# Mutating a nanobody against a YheE family protein

Target, a YheE family protein from Bacillaceae: MLVHFQYKPLSVHGRKQKWSFSCYFEGRFVAGTYHYDGSILWQNAPHDINKQLQLEKSIHDLMLYHVYEAEQHI

Starting nanobody, numbered sequentially along the chain: EVQLVESGGGVVQPGGSLRLSCAASGFTFSYATMYWYRQAAGIERELIASINGNGGTNYVDSVKGRFTISRDNSENTMYLQMNSLRAEDTGLYYCAKRNFPLELGRYPGDDLFYWGQGTLVTVSS

Folding the sequences together gives this model.
Amino acid sequence: MLVHFQYKPLSVHGRKQKWSFSCYFEGRFVAGTYHYDGSILWQNAPHDINKQLQLEKSIHDLMLYHVYEAEQHI
Amino acid sequence: EVQLVESGGGVVQPGGSLRLSCAASGFTFSYATMYWYRQAAGIERELIASINGNGGTNYVDSVKGRFTISRDNSENTMYLQMNSLRAEDTGLYYCAKRNFPLELGRYPGDDLFYWGQGTLVTVSS
């Protein structure tokens, strides 16, 4: 379970747009940079490879919700 | 366009070594976590290793200590050094990248990865 998700836009535009993100996952702090193409540059990743895969999907879903779907608020 | 091309597969005896390569293009390679999967005949693809953009690595237990994943971000290339190969390592080896574009209208509909064509590794005596 992922809690305290935070994100902040970094200074580029368009297809080079990036966001920093952080959260707690299973009591551990994780952080990184999410790129507009969906790539994640991890600063602090889970040690378990399968949990990293699960977390990547969750982070992507949160970025879609907060960036894409929030902008389509009608 | 994302492209991933594996190479370096071949036939090797048990205990031998191979080094696989994955040439990547069409995305910012240095930001991407890259993955190696393998598939034996008749079973699902199995995740075996990952490497983050900053070089941090993870492995499944069955390959720890025998396989080493690495990357050269200046060449957009990922590698898998396979040592102490066993018959159960036989299979088609794929490199992979997550298929989660934030771009409107490009949401992936199925397996959530871009895949290469695979390179065949056969371990037999």
């Amino acid at each position: 379970m992922l809690v305290h998700f935070q994100y902040k836009p970094l200074s580029v535009h368009g297809r080079k747009q990036k966001w920093s993100f952080s959260c707690y996952f299973e009591g551990r702090f994780v952080a990184g940079t999410y790129h507009y193409d969906g790539s994640i540059l991890w600063q602090n990743a889970p040690h378990d490879i399968n949990k990293q895969l699960q977390l990547e999907k969750s982070i992507h879903d949160l970025m879609l919700y907060h960036v894409y779907e929030a902008e389509q608020h009608i | 366009e994302v492209q991933l091309v594996e190479s370096g597969g071949g036939v090797v005896q048990p205990g031998g070594s191979l080094r696989l390569s994955c040439a990547a293009s069409g995305f910012t390679f240095s930001y991407a976590t890259m993955y190696w999967y393998r598939q034996a005949a008749g079973i699902e693809r199995e995740l075996i290793a990952s490497i983050n953009g900053n070089g941090g690595t993870n492995y499944v237990d069955s390959v720890k200590g025998r396989f080493t994943i690495s990357r050269d971000n200046s060449e957009n290339t990922m590698y898998l050094q396979m040592n102490s190969l066993r018959a159960e390592d036989t299979g088609l080896y794929y490199c992979a990248k997550r298929n989660f574009p934030l771009e409107l209208g490009r949401y992936p509909g199925d397996d959530l990865f871009y895949w290469g064509q695979g390179t065949l590794v056969t371990v037999s005596s």

Nothing here was measured: every structure and every effect on binding is a model's prediction.

## Trial 1: serine 50 to lysine

Problem. Is this binder mutation predicted to be deleterious to binding?

Solution. No, it is about neutral. In the binder's CDR2 loop, Ser50 rests against target Ile49. Lysine keeps that contact and hydrogen-bonds to target Gln52, but binder Asn58 loses its bonds to target Gln52 and the Pro46 backbone. The changes may cancel. The starting sequence remains the working design.

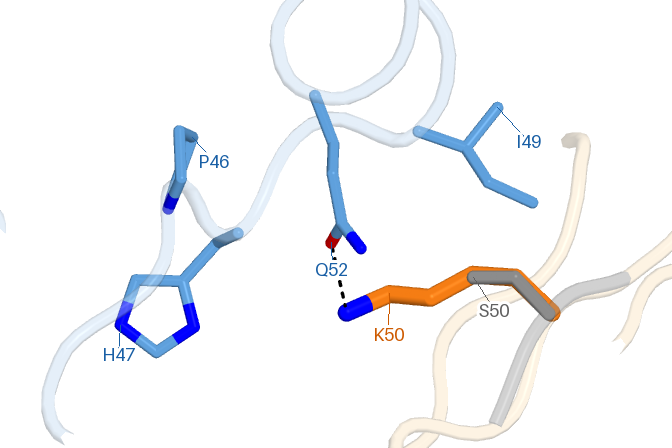
Serine 50 to lysine, with the old side chain gray, the new one orange, and target Pro46, His47, Ile49 and Gln52 blue. Only one of the repeated predictions is pictured each time, with dashes for its possible hydrogen bonds; the text goes by what most predictions agree on, which may be fewer bonds.

## Trial 2: arginine 98 to glutamate, tyrosine 107 to phenylalanine

Problem. How would you rate this pair's predicted effect on binding?

Solution. Harmful, most likely. In CDR3, Arg98 forms a salt bridge with target Glu56, and Tyr107 lies against target His60. The variant has no reliable pose and is dropped. Glutamate may be repelled by Glu56, although neither mutation is tested alone.

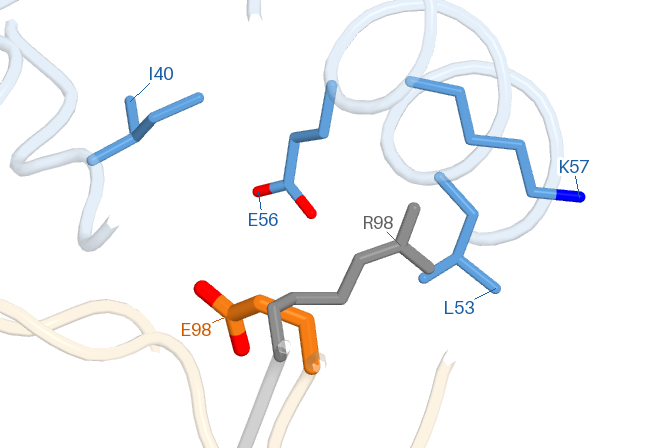
Arginine 98 to glutamate, near target Leu53, Glu56 and Lys57.

## Trial 3: asparagine 52 to tryptophan, leucine 102 to proline

Problem. What is the expected affinity change for this variant?

Solution. An increase. In CDR2, tryptophan retains asparagine's contact with target Trp42 and trades a hydrogen bond to target Gln52 for packing against that residue and Ala45. In CDR3, proline still touches target Tyr36 and Tyr68, but gives up Leu102's backbone hydrogen bonds and its reach to target Trp19, Tyr34, Met63, Leu64 and Val67. A broader ring or a stiffer loop might compensate, but the credit cannot be divided. Both mutations enter the working design.

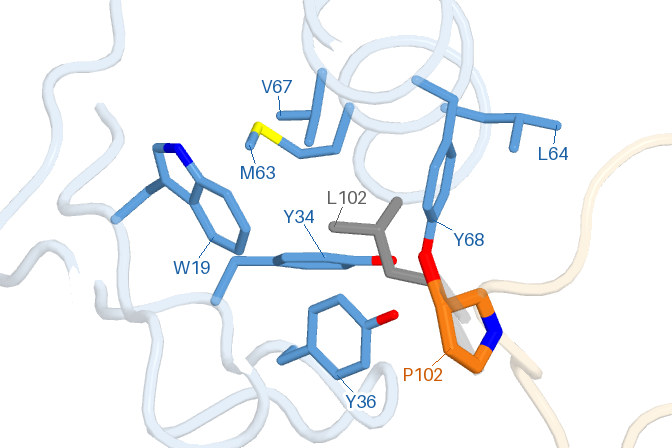
Leucine 102 to proline, with target Trp19, Tyr36, Leu64 and Tyr68.

## Trial 4: tyrosine 31 to phenylalanine

Problem. Would you expect this mutation to destabilise the complex?

Solution. No, the complex is predicted to be stabilised. This CDR1 ring lies against target His35 with or without its hydroxyl, so the contacts do not explain the gain. Phenylalanine may simply be easier to bury. It is carried forward.

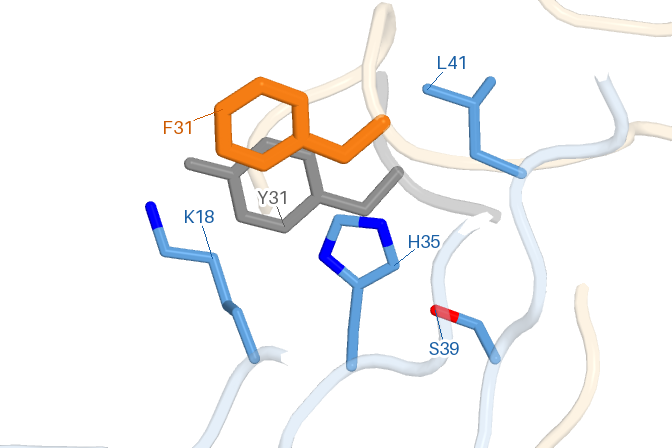
Tyrosine 31 to phenylalanine, beside target Lys18, His35 and Leu41.

## Trial 5: arginine 98 to leucine

Problem. Can I order this variant without worrying about losing binding?

Solution. No, predicted binding drops sharply. Binder Arg98 packs along the target helix, pairing with Glu56 and hydrogen-bonding to the Leu53 backbone. Leucine can supply neither polar interaction, which may be why the model cannot place the variant reliably. Arginine stays.

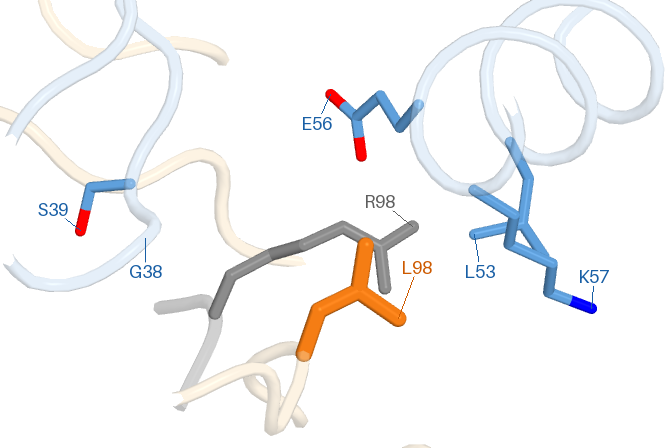
Arginine 98 to leucine, near target Leu53, Glu56 and Lys57.

## Trial 6: serine 50 to glycine

Problem. What is the net effect on binding when the working design takes this mutation?

Solution. A large predicted loss. Binder Ser50 now hydrogen-bonds to target Gln52. Glycine removes the hydroxyl and may loosen the backbone, though there is no dependable structure to check. Serine is retained.

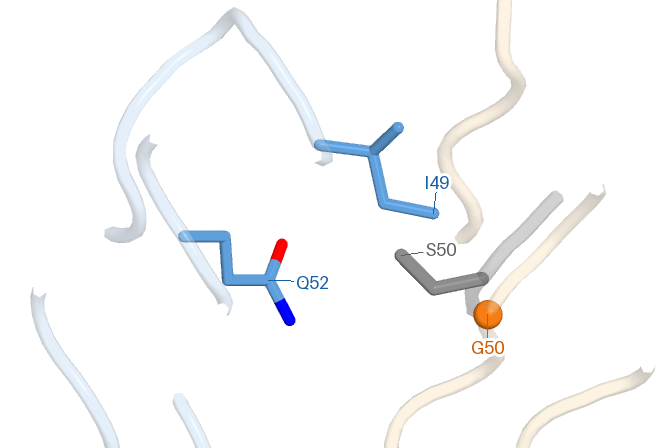
Serine 50 to glycine, beside target Ile49 and Gln52.

## Trial 7: tyrosine 107 to arginine, phenylalanine 113 to arginine

Problem. Are these mutations predicted to be deleterious to binding?

Solution. Yes, deleterious. In CDR3, Tyr107 lies against target Lys57 and His60, with a backbone hydrogen bond to Asp61; its replacement only grazes target Leu64. Binder Arg113 gains a salt bridge to target Glu56, where phenylalanine merely brushed Leu53, but binder Arg98 loses its bond to the Leu53 backbone. The added charge pair apparently cannot repay these losses. Neither mutation is kept.

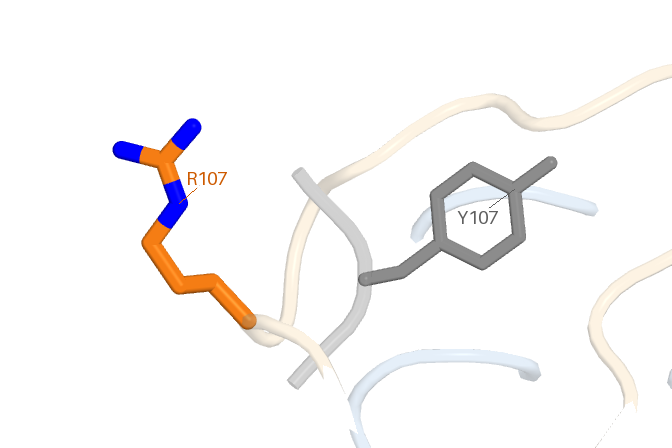
Tyrosine 107 to arginine, with the old binder laid onto the new pose and no target residue near enough to draw.

## Trial 8: glycine 53 to isoleucine, phenylalanine 100 to tyrosine, proline 102 to tyrosine, glycine 105 to asparagine

Problem. How does this set rate for predicted binding?

Solution. Very harmful, most likely. Binder Phe100 and Pro102 meet target His60 and Tyr68 respectively, while the glycines hardly reach the target. Every replacement is larger, so crowding or altered loop shape is plausible, but no convincing pose emerges. The set is discarded.

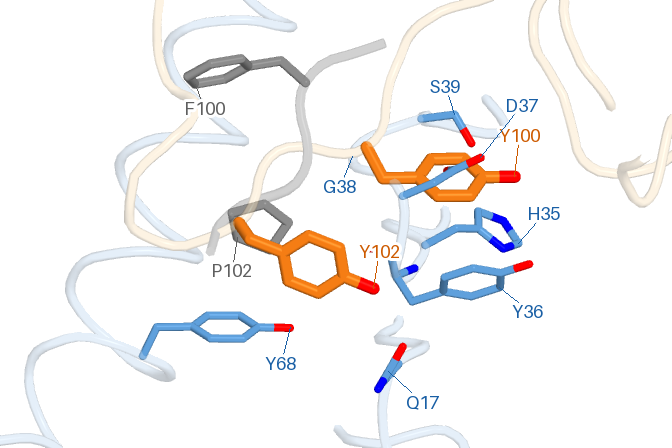
Phenylalanine 100 to tyrosine and proline 102 to tyrosine, laid onto the earlier pose near target Tyr36, Gly38 and Tyr68.

## Trial 9: tryptophan 52 to asparagine

Problem. What affinity change is expected from this reversion?

Solution. A large decrease. Binder Trp52 covers target Trp42, Asn44 and Ala45 and hydrogen-bonds to Gln52. With asparagine, the binder's placement becomes uncertain. Since asparagine served in the starting design, any need for the large ring seems to depend on the rest of the binder. The reversion is rejected.

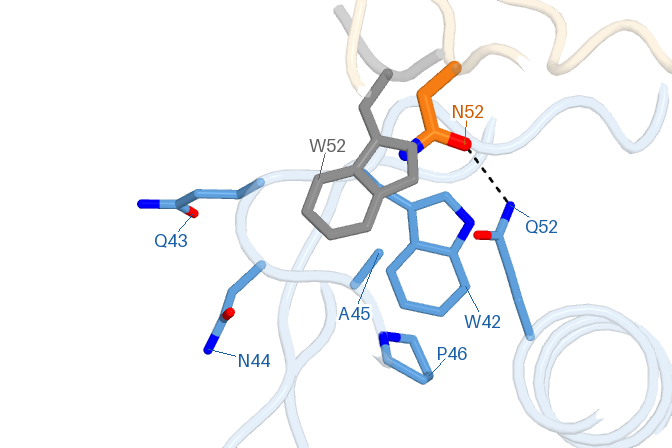
Tryptophan 52 to asparagine, near target Trp42, Asn44, Ala45 and Gln52.

## Trial 10: serine 50 to glycine, asparagine 58 to proline, proline 102 to alanine, arginine 106 to glycine

Problem. Would you expect these mutations to destabilise the complex?

Solution. Yes, the prediction is severe destabilisation. Binder Ser50 and Asn58 both hydrogen-bond to target Gln52, and Asn58 also to the target's Pro46 backbone. Their replacements lack polar side chains. Gly50 was already damaging alone, so the other changes cannot be judged, especially without a trustworthy pose. None is adopted.

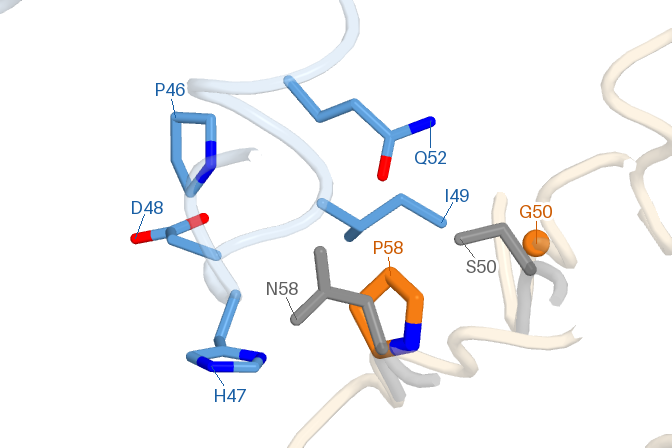
Asparagine 58 to proline and serine 50 to glycine, near target Pro46, Ile49 and Gln52.

## Trial 11: asparagine 54 to tryptophan

Problem. Can I make this mutation without risking binding?

Solution. No, binding is expected to fall steeply. In CDR2, Asn54 hydrogen-bonds to the backbone of target Gln43. A bulky ring probably suits this close approach to a strand less well than a small amide, though the variant's pose is unresolved. Asparagine stays.

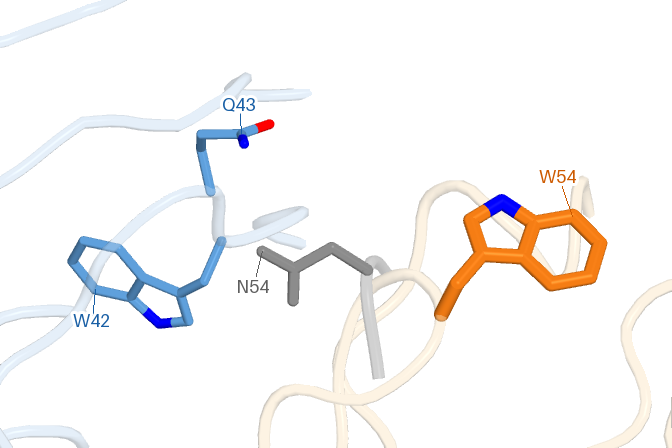
Asparagine 54 to tryptophan, laid onto the earlier pose beside target Trp42 and Gln43.

## Trial 12: serine 30 to leucine, serine 50 to tyrosine, tryptophan 52 to leucine, aspartate 110 to tryptophan

Problem. What net effect on binding follows from this combination?

Solution. A large computed loss. Binder Ser30 and Asp110 are peripheral, whereas Ser50 and Trp52 hydrogen-bond to target Gln52. Tyrosine might crowd that site, and leucine's side chain cannot hydrogen-bond. No reliable complex is available to locate the cause, and the working design stands.

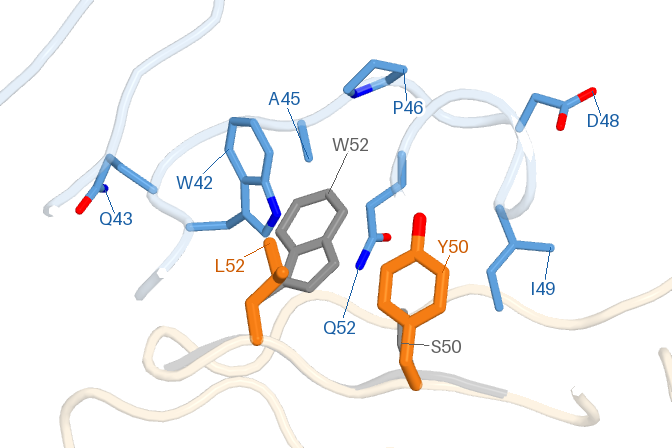
Tryptophan 52 to leucine and serine 50 to tyrosine, laid onto the earlier pose near target Trp42, Ile49 and Gln52.

## Trial 13: tryptophan 52 to asparagine, arginine 98 to leucine

Problem. Is this pair deleterious to predicted binding?

Solution. Yes, strongly. It removes both the ring against target Trp42 and the charge facing target Glu56. Each mutation was costly alone, and together they still give no credible pose. Both are set aside.

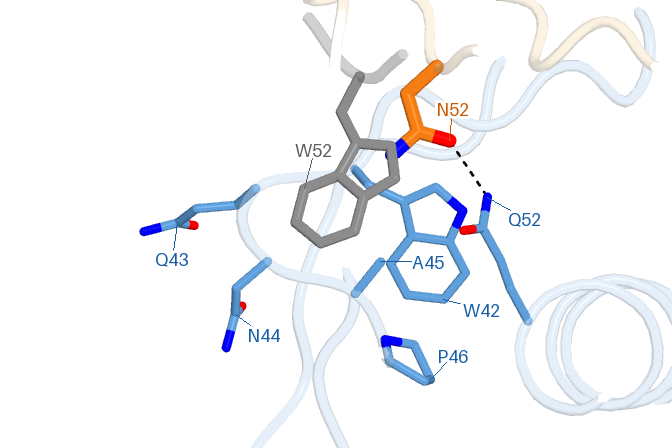
Tryptophan 52 to asparagine, with target Trp42, Ala45 and Gln52.

## Trial 14: tryptophan 52 to glutamine

Problem. How would you rate this mutation's modelled effect on binding?

Solution. Very harmful, most likely. Glutamine could in principle hydrogen-bond to target Gln52, but offers less surface to target Trp42 and Ala45, packing that this working design seems to need. The model settles on no clear pose, and glutamine is rejected.

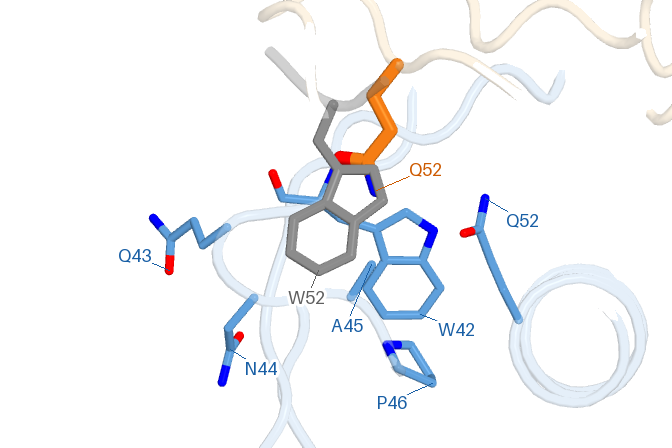
Tryptophan 52 to glutamine, near target Trp42, Ala45 and Gln52.

## Trial 15: tyrosine 35 to arginine, arginine 98 to leucine

Problem. What is the expected affinity change for this pair?

Solution. A large decrease. Tyr35, in CDR1, touches target Leu53 and hydrogen-bonds to Glu56. An arginine there might have replaced the charge removed from binder position 98, but it does not rescue Leu98, and the pose remains doubtful. The pair is dropped.

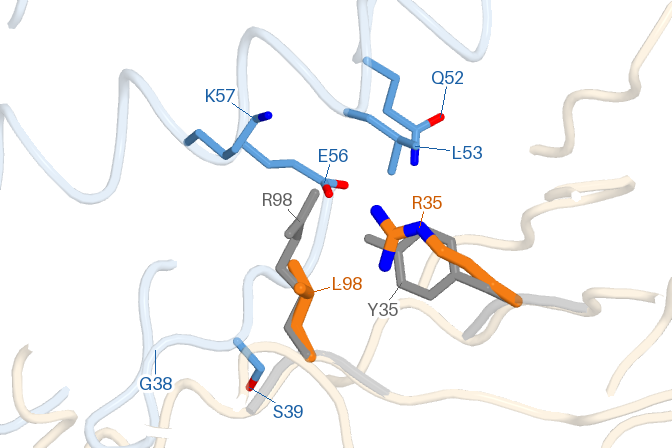
Arginine 98 to leucine and tyrosine 35 to arginine, laid onto the earlier pose near target Leu53 and Glu56.

## Trial 16: tyrosine 35 to arginine, glycine 109 to aspartate

Problem. Would you expect this pair to destabilise the complex?

Solution. Yes, the modelled complex is greatly destabilised. Binder Tyr35 hydrogen-bonds to target Glu56, and the Gly109 backbone in CDR3 to target Lys57. The new charges look complementary to those partners, yet no secure pose results, so the contacts leave the loss unexplained. The working design is unchanged.

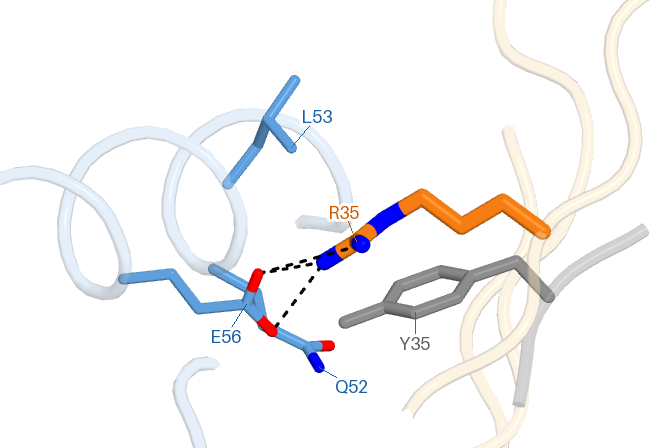
Tyrosine 35 to arginine, beside target Gln52, Leu53 and Glu56.

## Trial 17: serine 30 to tyrosine, serine 50 to arginine, phenylalanine 100 to histidine, glycine 105 to glutamate

Problem. Can I order this combination and expect to keep binding?

Solution. No, predicted binding is far weaker. Binder Ser30 and Gly105 sit at the interface's edge. Arginine may disturb Ser50's bond to target Gln52, and the more polar histidine may pack less well against target His60. With the pose uncertain and the mutations combined, both ideas are tentative. None is kept.

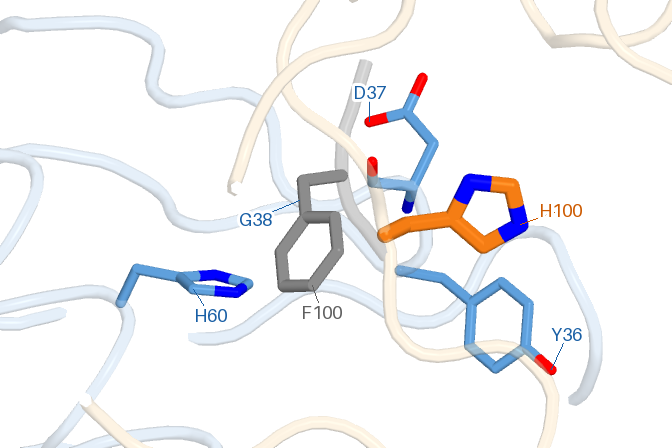
Phenylalanine 100 to histidine, near target Tyr36, Gly38 and His60.

## Trial 18: tyrosine 35 to arginine, tryptophan 52 to asparagine, proline 101 to asparagine, glycine 109 to aspartate

Problem. What is the net effect on binding when the working design takes these mutations?

Solution. A predicted net gain. Binder Arg35 still touches target Leu53 and turns tyrosine's hydrogen bond with Glu56 into a salt bridge. Binder Asn52 preserves the contact with target Trp42 and the bond to Gln52. In CDR3, Asp109 loses glycine's backbone bond to target Lys57, and Asn101, like proline, only skims the target.

The other mutations fared very badly in trials 9 and 16, and only Asn101 is new. Removing the proline may let CDR3 settle differently, since binder Phe100 gains packing on target Lys57, and binder Pro102 on target Gly38. No variant isolates that effect, however. All four mutations are carried forward.

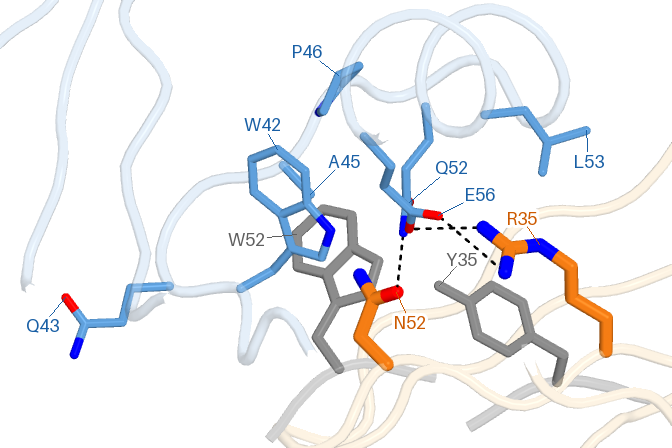
Tryptophan 52 to asparagine and tyrosine 35 to arginine, with target Trp42, Gln52, Leu53 and Glu56.

## Trial 19: arginine 35 to leucine, phenylalanine 100 to histidine, glycine 105 to tyrosine, aspartate 109 to tyrosine

Problem. Is this set predicted to be deleterious to binding?

Solution. Yes, severely. Leucine cannot maintain Arg35's salt bridge to target Glu56, and histidine replaces a ring nestled among target Gly38, Glu56, Lys57 and His60. The tyrosines add bulk where contact was slight. Any of these could explain the lack of a reliable pose, and the set is discarded.

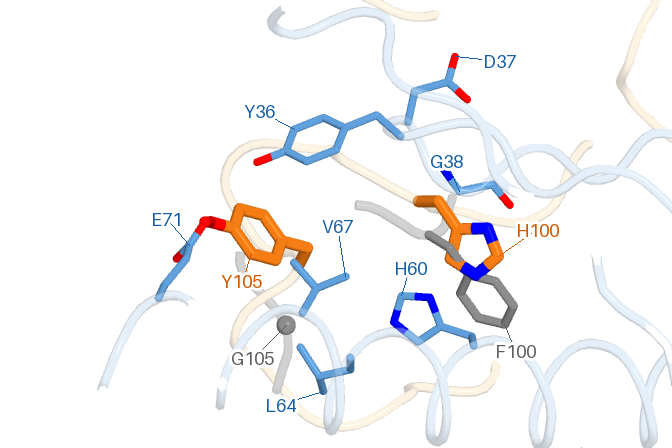
Phenylalanine 100 to histidine and glycine 105 to tyrosine, near target Gly38, His60 and Leu64.

## The resulting design

The best design overall comes from trial 18: EVQLVESGGGVVQPGGSLRLSCAASGFTFSFATMRWYRQAAGIERELIASINGNGGTNYVDSVKGRFTISRDNSENTMYLQMNSLRAEDTGLYYCAKRNFNPELGRYPDDDLFYWGQGTLVTVSS

It differs from the start at Phe31, Arg35, Asn101, Pro102 and Asp109. Its predicted binding is far better, with moderate confidence in the modelled interface.

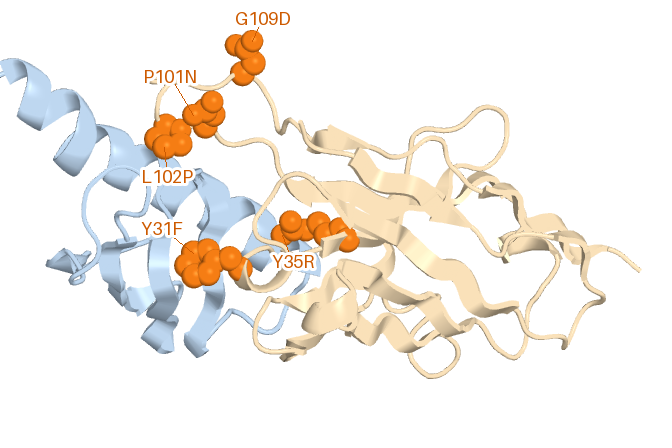
The whole final complex, with the target pale blue, the binder pale orange, and side chains that differ from the start as orange spheres.

## What this target wants from a binder

The predictions favor positive charge facing target Glu56, with packing on neighbouring Leu53. Binder Arg98 supplies both, and every variant lacking it fares worse. Arg35 adds a similar contact, but is favored only in the combination of trial 18.

Around target Trp42, Ile49 and Gln52, they favor compact hydrogen-bonding side chains at binder Ser50, Asn54 and Asn58. Binder position 52 takes tryptophan or asparagine, depending on the surrounding sequence. Nonpolar rings complete the interface: binder Phe31 against target His35, Phe100 against target His60, and Pro102 against target Tyr68.

In the binder, the predictions discourage leucine at 98, glycine at 50, tryptophan at 54 and shrinking Trp52 on its own. Replacing Phe100 also looks risky, though it is only tested alongside other changes. Combinations are best judged whole, because mutations that lower predicted binding in one setting can belong to a better design in another.